Substitutions in an antibody Fv against DNA topoisomerase 2-binding protein 1

The target was DNA topoisomerase 2-binding protein 1: GPLGSEAQSEKEEAPKPLHKVVVCVSKKLSKKQSELNGIAASLGADYRWSFDETVTHFIYQGRPNDTNREYKSVKERGVHIVSEHWLLDCAQECKHLPESLYPHTYNPK

The starting Fv, numbered sequentially along each chain, was: VH: QVQLQESGPGLVKPSETLSLTCSISGVFKSIQLLSWIRQSPGKGLEWIGYILSSGDTNYNPSLKSRLTISVDTSKNQFSLKITSVTAADTAVYYCASEPHKSTASLDYWGQGTPVTVSS VL: EIVLTQSPATLSVSPGGRASLSCRASQSIYNRLSWYQQKPGQAPRLVIYGASNRATDISPRFSGSRSGTDFNLTISRMQSGDFAVYFCQQFFNVPFTFGQGTKLEIK

Every structure and binding effect described here was computed rather than measured.

The first mutant changed S to R at position 102 of VH and was predicted to weaken binding. This CDR-H3 serine had rested against target D46 and Y47 and hydrogen-bonded to the Y47 backbone. Arginine bonded to the backbone of target G44 instead, the pose shifted, and VH H100 lost a backbone bond to target R48.

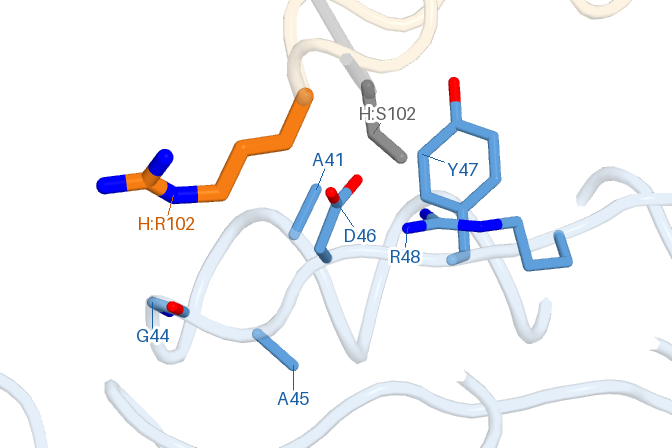
S to R at VH position 102, with the old side chain gray, the new one orange, and target residues including G44, D46 and Y47 blue. Only one of the repeated predictions is pictured each time, with dashes for its possible hydrogen bonds; a bond that most other predictions lack is treated as absent in the text.

Next came S to E at VH position 53, V to W at VL position 94 and F to Y at VL position 96, which together weakened predicted binding. VL F96 had lain against target S34, while the other two positions made little or no contact. The mutant could not be placed reliably, leaving the cause open.

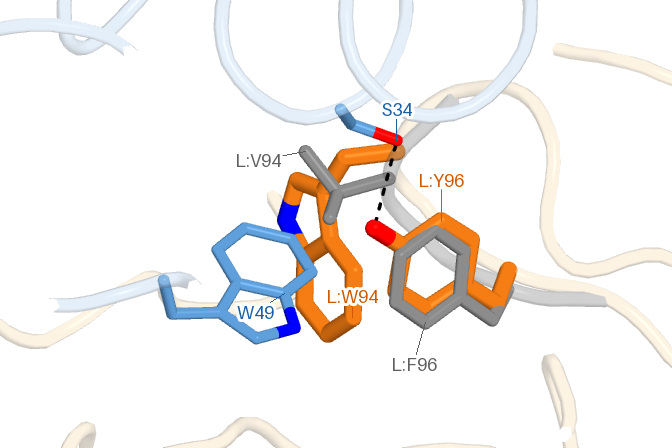
V to W at VL position 94 and F to Y at VL position 96, near target S34 and W49.

Changing A to L at VH position 104 was predicted to strengthen binding. Alanine had only grazed target Y47, whereas leucine nestled against N37 and Y47 and bonded to Y47 through its backbone. The larger hydrophobic side chain probably filled spare room. As the pose shifted, VH S54 gained a hydrogen bond to target S50, though some other contacts were lost. This became the working design.

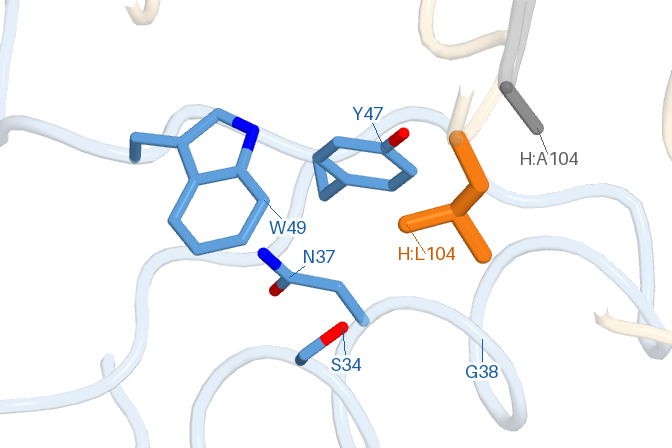
A to L at VH position 104, near target N37, Y47 and W49.

On that background, S to E at VH position 102 was predicted to weaken binding greatly. Serine's bond to the backbone of target Y47 disappeared. Glutamate formed a salt bridge with target R48 but also approached D46, where repulsion between the carboxylates may have outweighed that gain.

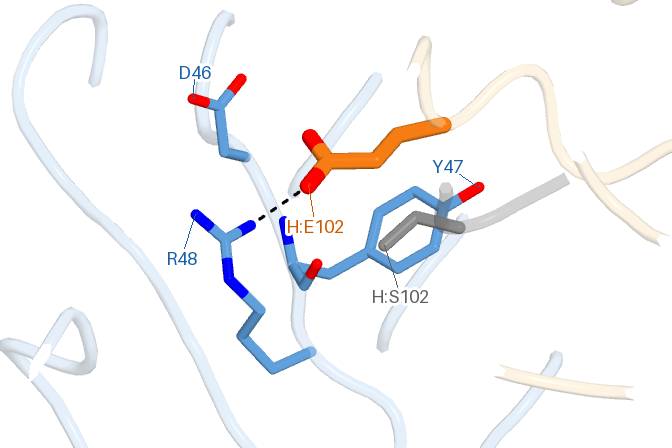
S to E at VH position 102, beside target D46, Y47 and R48.

With F to L at VL position 91, predicted binding weakened. Both residues hydrogen-bonded to target S34 through their backbone, and VH S102 even gained a bond to target D46, so the contacts did not explain the result.

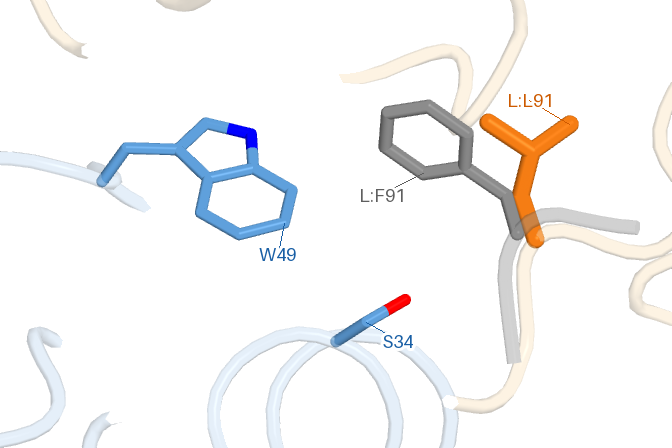
F to L at VL position 91, near target S34 and W49.

Three VH substitutions, L to N at position 52, S to T at position 102 and L to V at position 104, were together predicted to weaken binding sharply. The original residues had touched target W49, Y47 and N37. No dependable pose emerged, and the three effects could not be separated.

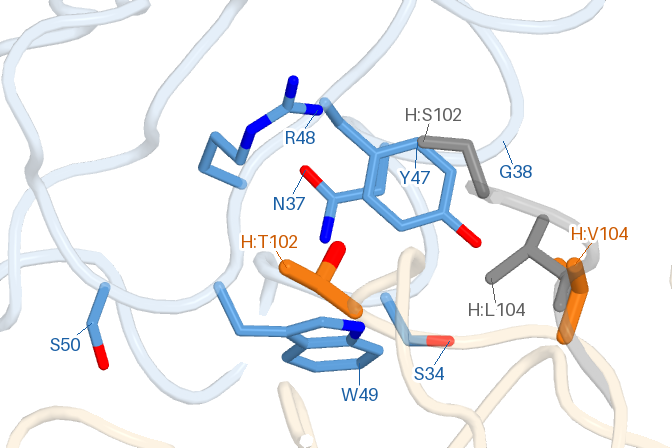
S to T at VH position 102 and L to V at VH position 104, laid onto the earlier pose near target N37 and Y47.

Substituting S to D at VH position 53 was predicted to weaken binding. Serine had scarcely reached target S50, and aspartate hydrogen-bonded to it. The contacts offered no explanation, although removing water from a carboxylate can cost more than one bond repays.

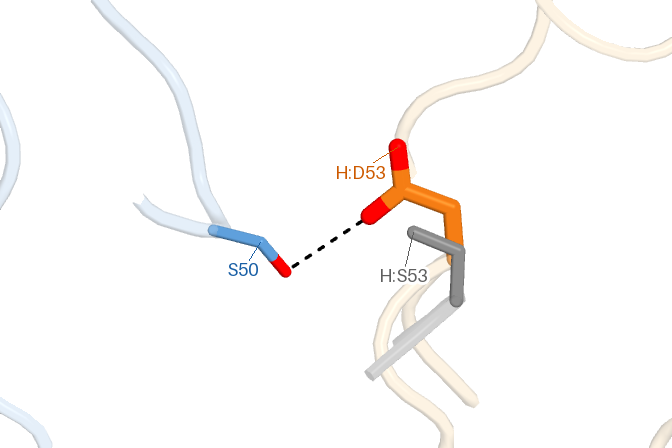
S to D at VH position 53, beside target S50.

Another VH mutant combined P to A at position 99, S to G at position 102 and L to A at position 104, and predicted binding was far weaker. The proline had made no steady contact, but the other two residues had both held target Y47. Trimming them plausibly removed that support, though there was no trustworthy pose to check.

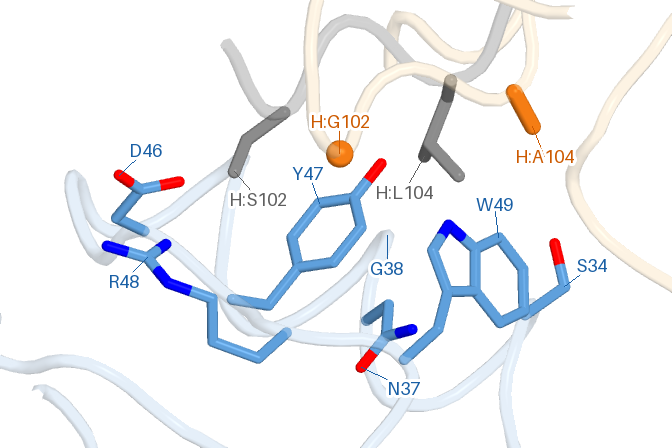
S to G at VH position 102 and L to A at VH position 104, near target N37, D46 and Y47.

On its own, L to G at VH position 52 was predicted to weaken binding greatly. Leucine had leaned on target W49, and glycine had no side chain to cover that indole ring. The mutant's placement was uncertain, but lost hydrophobic packing was a likely cause.

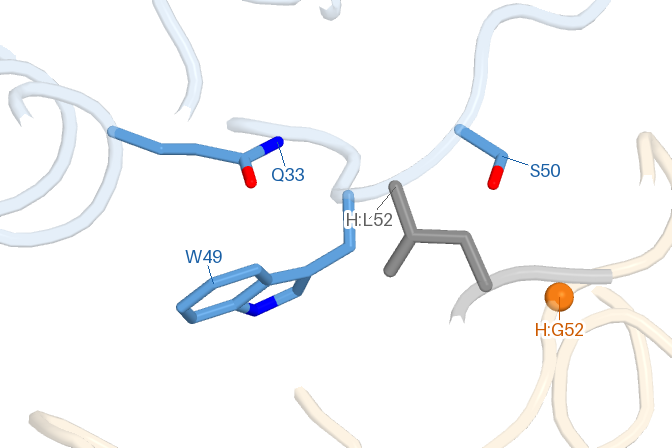
L to G at VH position 52, near target Q33, W49 and S50.

Changing E to I at VH position 98 also brought a large predicted weakening. Glutamate had hydrogen-bonded to both target Y47 and W49, which an isoleucine side chain cannot do. No reliable pose was found, consistent with these aromatic residues needing a polar partner as well as hydrophobic cover.

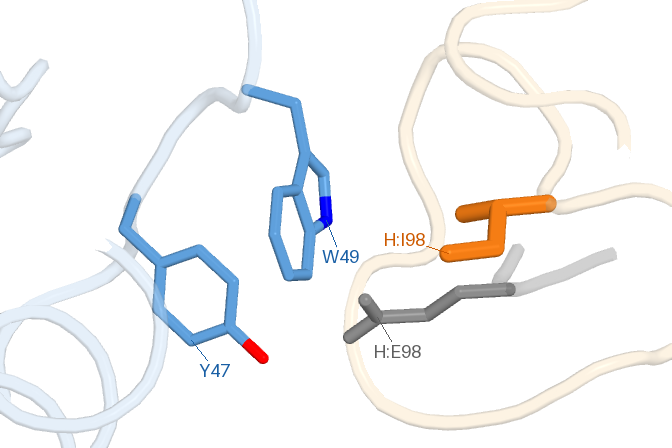
E to I at VH position 98, beside target Y47 and W49.

Pairing H to D at VH position 100 with N to D at VL position 93 was predicted to weaken binding severely. Histidine had brushed target R48 and D52, and asparagine target K31 and E35. Each new carboxylate may have faced an acidic neighbour, although the pose was unresolved.

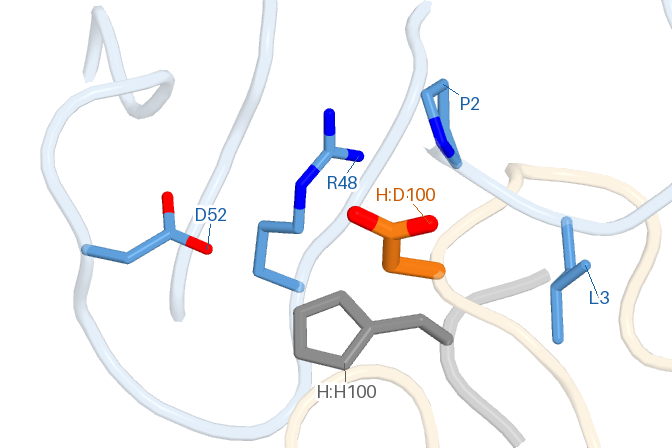
H to D at VH position 100, near target R48 and D52.

With Y to L at VH position 50, predicted binding became much weaker. Tyrosine had pressed against target W49, and the mutant had no convincing pose. Leucine perhaps lacked the reach or shape to replace the ring.

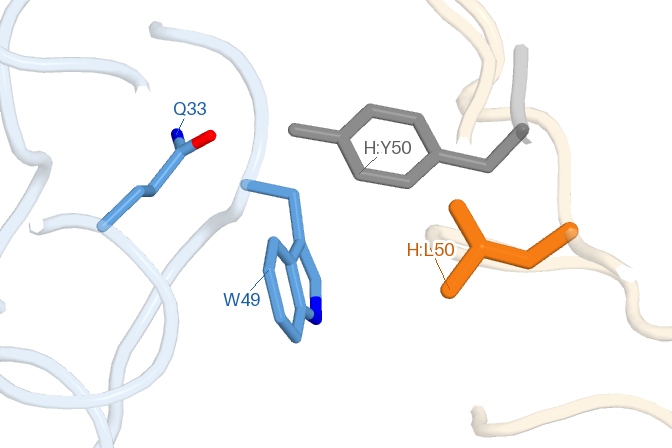
Y to L at VH position 50, near target Q33 and W49.

The substitution D to G at VH position 56 was predicted to weaken binding greatly. Aspartate had formed a salt bridge with target K27. The mutant adopted a different pose, with glycine skimming target Y106, N107 and P108, suggesting that the charge pair had helped orient the Fv.

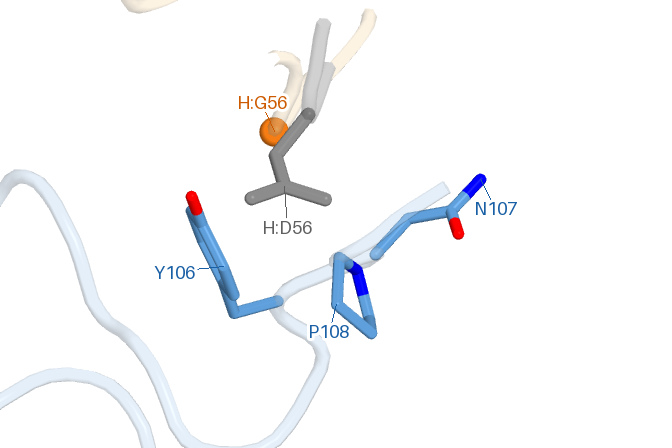
D to G at VH position 56, with the old binder laid onto the new pose near target Y106, N107 and P108.

Pairing H to R at VH position 100 with F to M at VL position 91 was predicted to strengthen binding greatly. Where histidine had made only glancing contact, arginine formed a salt bridge with target D52 and lay against R48 despite their like charges. Methionine kept the backbone bond to target S34. Elsewhere, VH S102 gained a bond to target D46, and VH L104 reached target W49. The salt bridge was a plausible contributor, but neither substitution was tested alone. Both entered the working design.

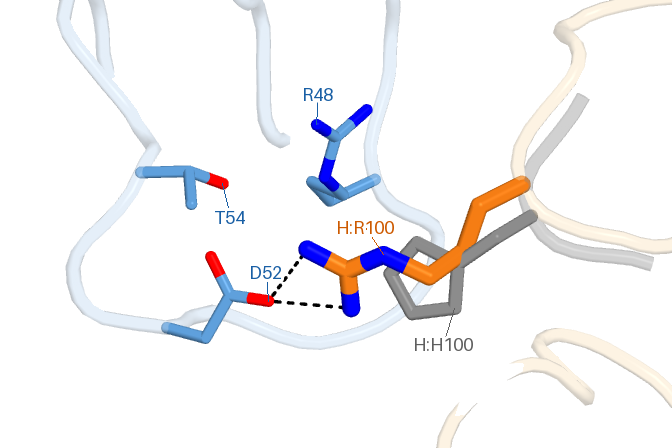
H to R at VH position 100, near target R48, D52 and T54.

Combining T to P at VH position 103 with N to R at VL position 93 weakened predicted binding. Both old residues had made only faint contact. Proline now rested on target Y47, and arginine formed a salt bridge with target E35. However, VH S102 lost its bonds to target D46 and Y47, and VH Y50 came off target W49, possibly because proline constrained CDR-H3.

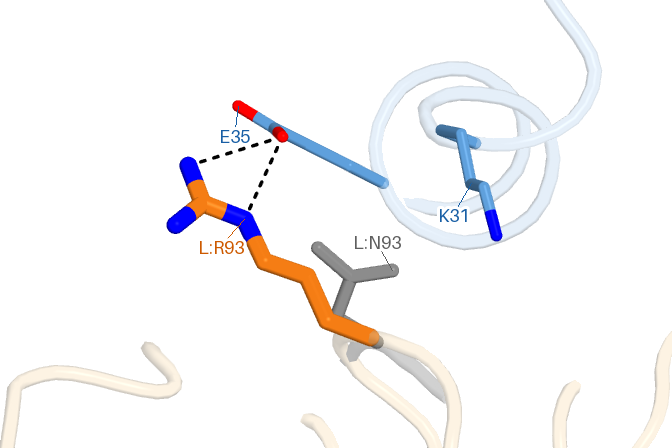
N to R at VL position 93, near target K31 and E35.

Together, K to S at VH position 29, R to V at VL position 32 and N to R at VL position 93 were predicted to strengthen binding. VL R93 again paired with target E35, this time without the losses around VH S102. Valine stayed against target G38 but gave up the old hydrogen bond to its backbone, and VH position 29 made no steady contact either way. The Fv gained packing against target N37, I39 and D46, while losing bonds to S34 and S50. No single substitution could be credited, and all three joined the working design.

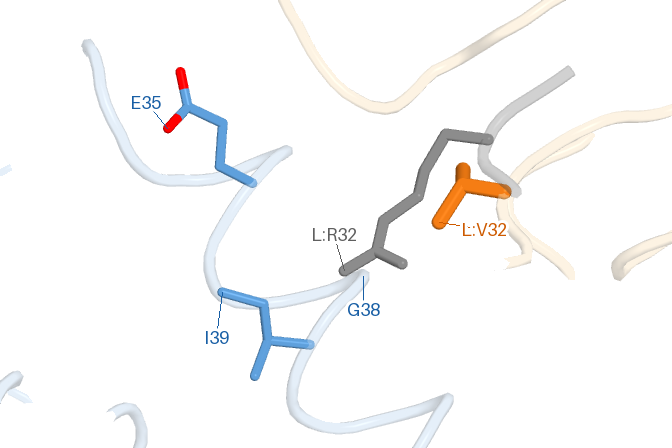
R to V at VL position 32, near target E35, G38 and I39.

In VH, Y to M at position 50 with L to H at position 104 was predicted to weaken binding. Methionine still met target W49. Histidine kept hold of target Y47 and traded N37 for W49 and a bond to the S34 backbone. The cost may have lain nearby, as VH R100 came off target R48 and VH T103 lost its backbone bond to target Y47.

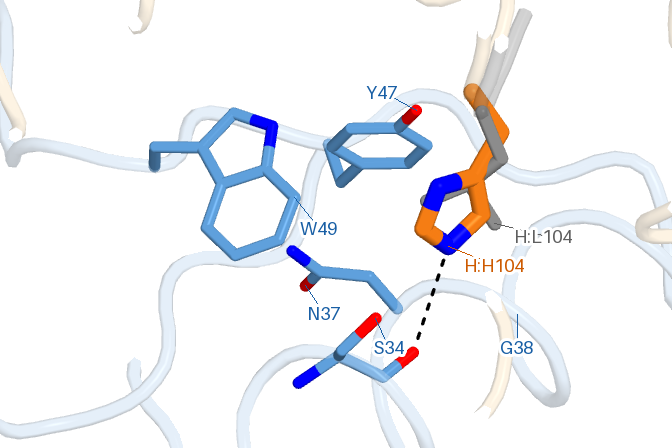
L to H at VH position 104, near target S34, N37, Y47 and W49.

With S to G at VH position 102 and F to L at VL position 96, predicted binding weakened. Glycine hardly touched target D46 and Y47, both of which serine had hydrogen-bonded, and leucine lost phenylalanine's contact with target S34. The salt bridge from VH D56 to target K27 also disappeared, and new contacts from VL Y30 and M91 apparently did not compensate.

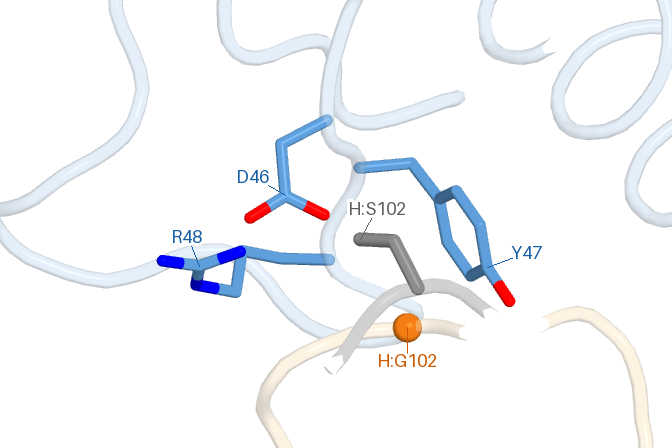
S to G at VH position 102, beside target D46, Y47 and R48.

The best design therefore carried S29, R100 and L104 in VH, and V32, M91 and R93 in VL. It was predicted to bind far more strongly than the starting Fv, with a confidently modelled interface.

Its sequence was: VH: QVQLQESGPGLVKPSETLSLTCSISGVFSSIQLLSWIRQSPGKGLEWIGYILSSGDTNYNPSLKSRLTISVDTSKNQFSLKITSVTAADTAVYYCASEPRKSTLSLDYWGQGTPVTVSS VL: EIVLTQSPATLSVSPGGRASLSCRASQSIYNVLSWYQQKPGQAPRLVIYGASNRATDISPRFSGSRSGTDFNLTISRMQSGDFAVYFCQQMFRVPFTFGQGTKLEIK

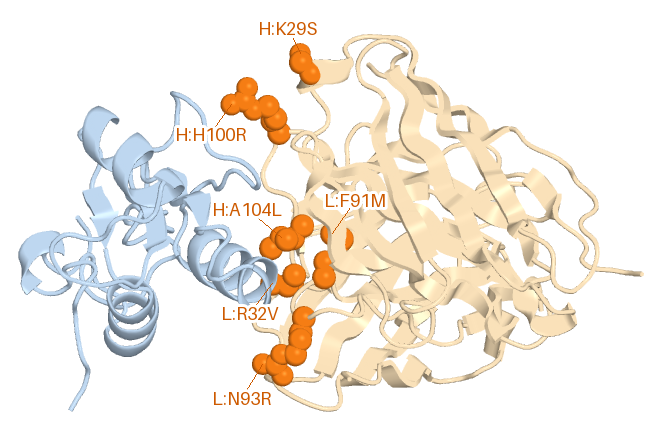
The whole final complex, with the target pale blue, the binder pale orange and the side chains that differ from the start as orange spheres.

Overall, the predictions favored a binder built around target Y47 and W49. W49 wanted cover from large aromatic or hydrophobic side chains, notably VH Y50 and L52, while VH E98 supplied a hydrogen-bond acceptor for both target residues. Leucine suited VH position 104, against target N37 and Y47, and a small, polar serine suited VH position 102. Around that core, the favored design matched charges, with VH D56 opposite target K27, VH R100 opposite target D52 and VL R93 opposite target E35, although both arginines arrived alongside other substitutions. VL Y30, V32, F92 and F96 covered the target helix from S34 to I39.

The predictions argued against trimming the side chains around target W49, removing the acids at VH positions 56 and 98, or putting a long, charged residue at VH position 102. Mutants with new acids at VH position 53, or at VH position 100 and VL position 93 together, were also disfavored. An added hydrogen bond or salt bridge was no guarantee of stronger predicted binding, particularly when the existing bonds to target Y47 were disturbed.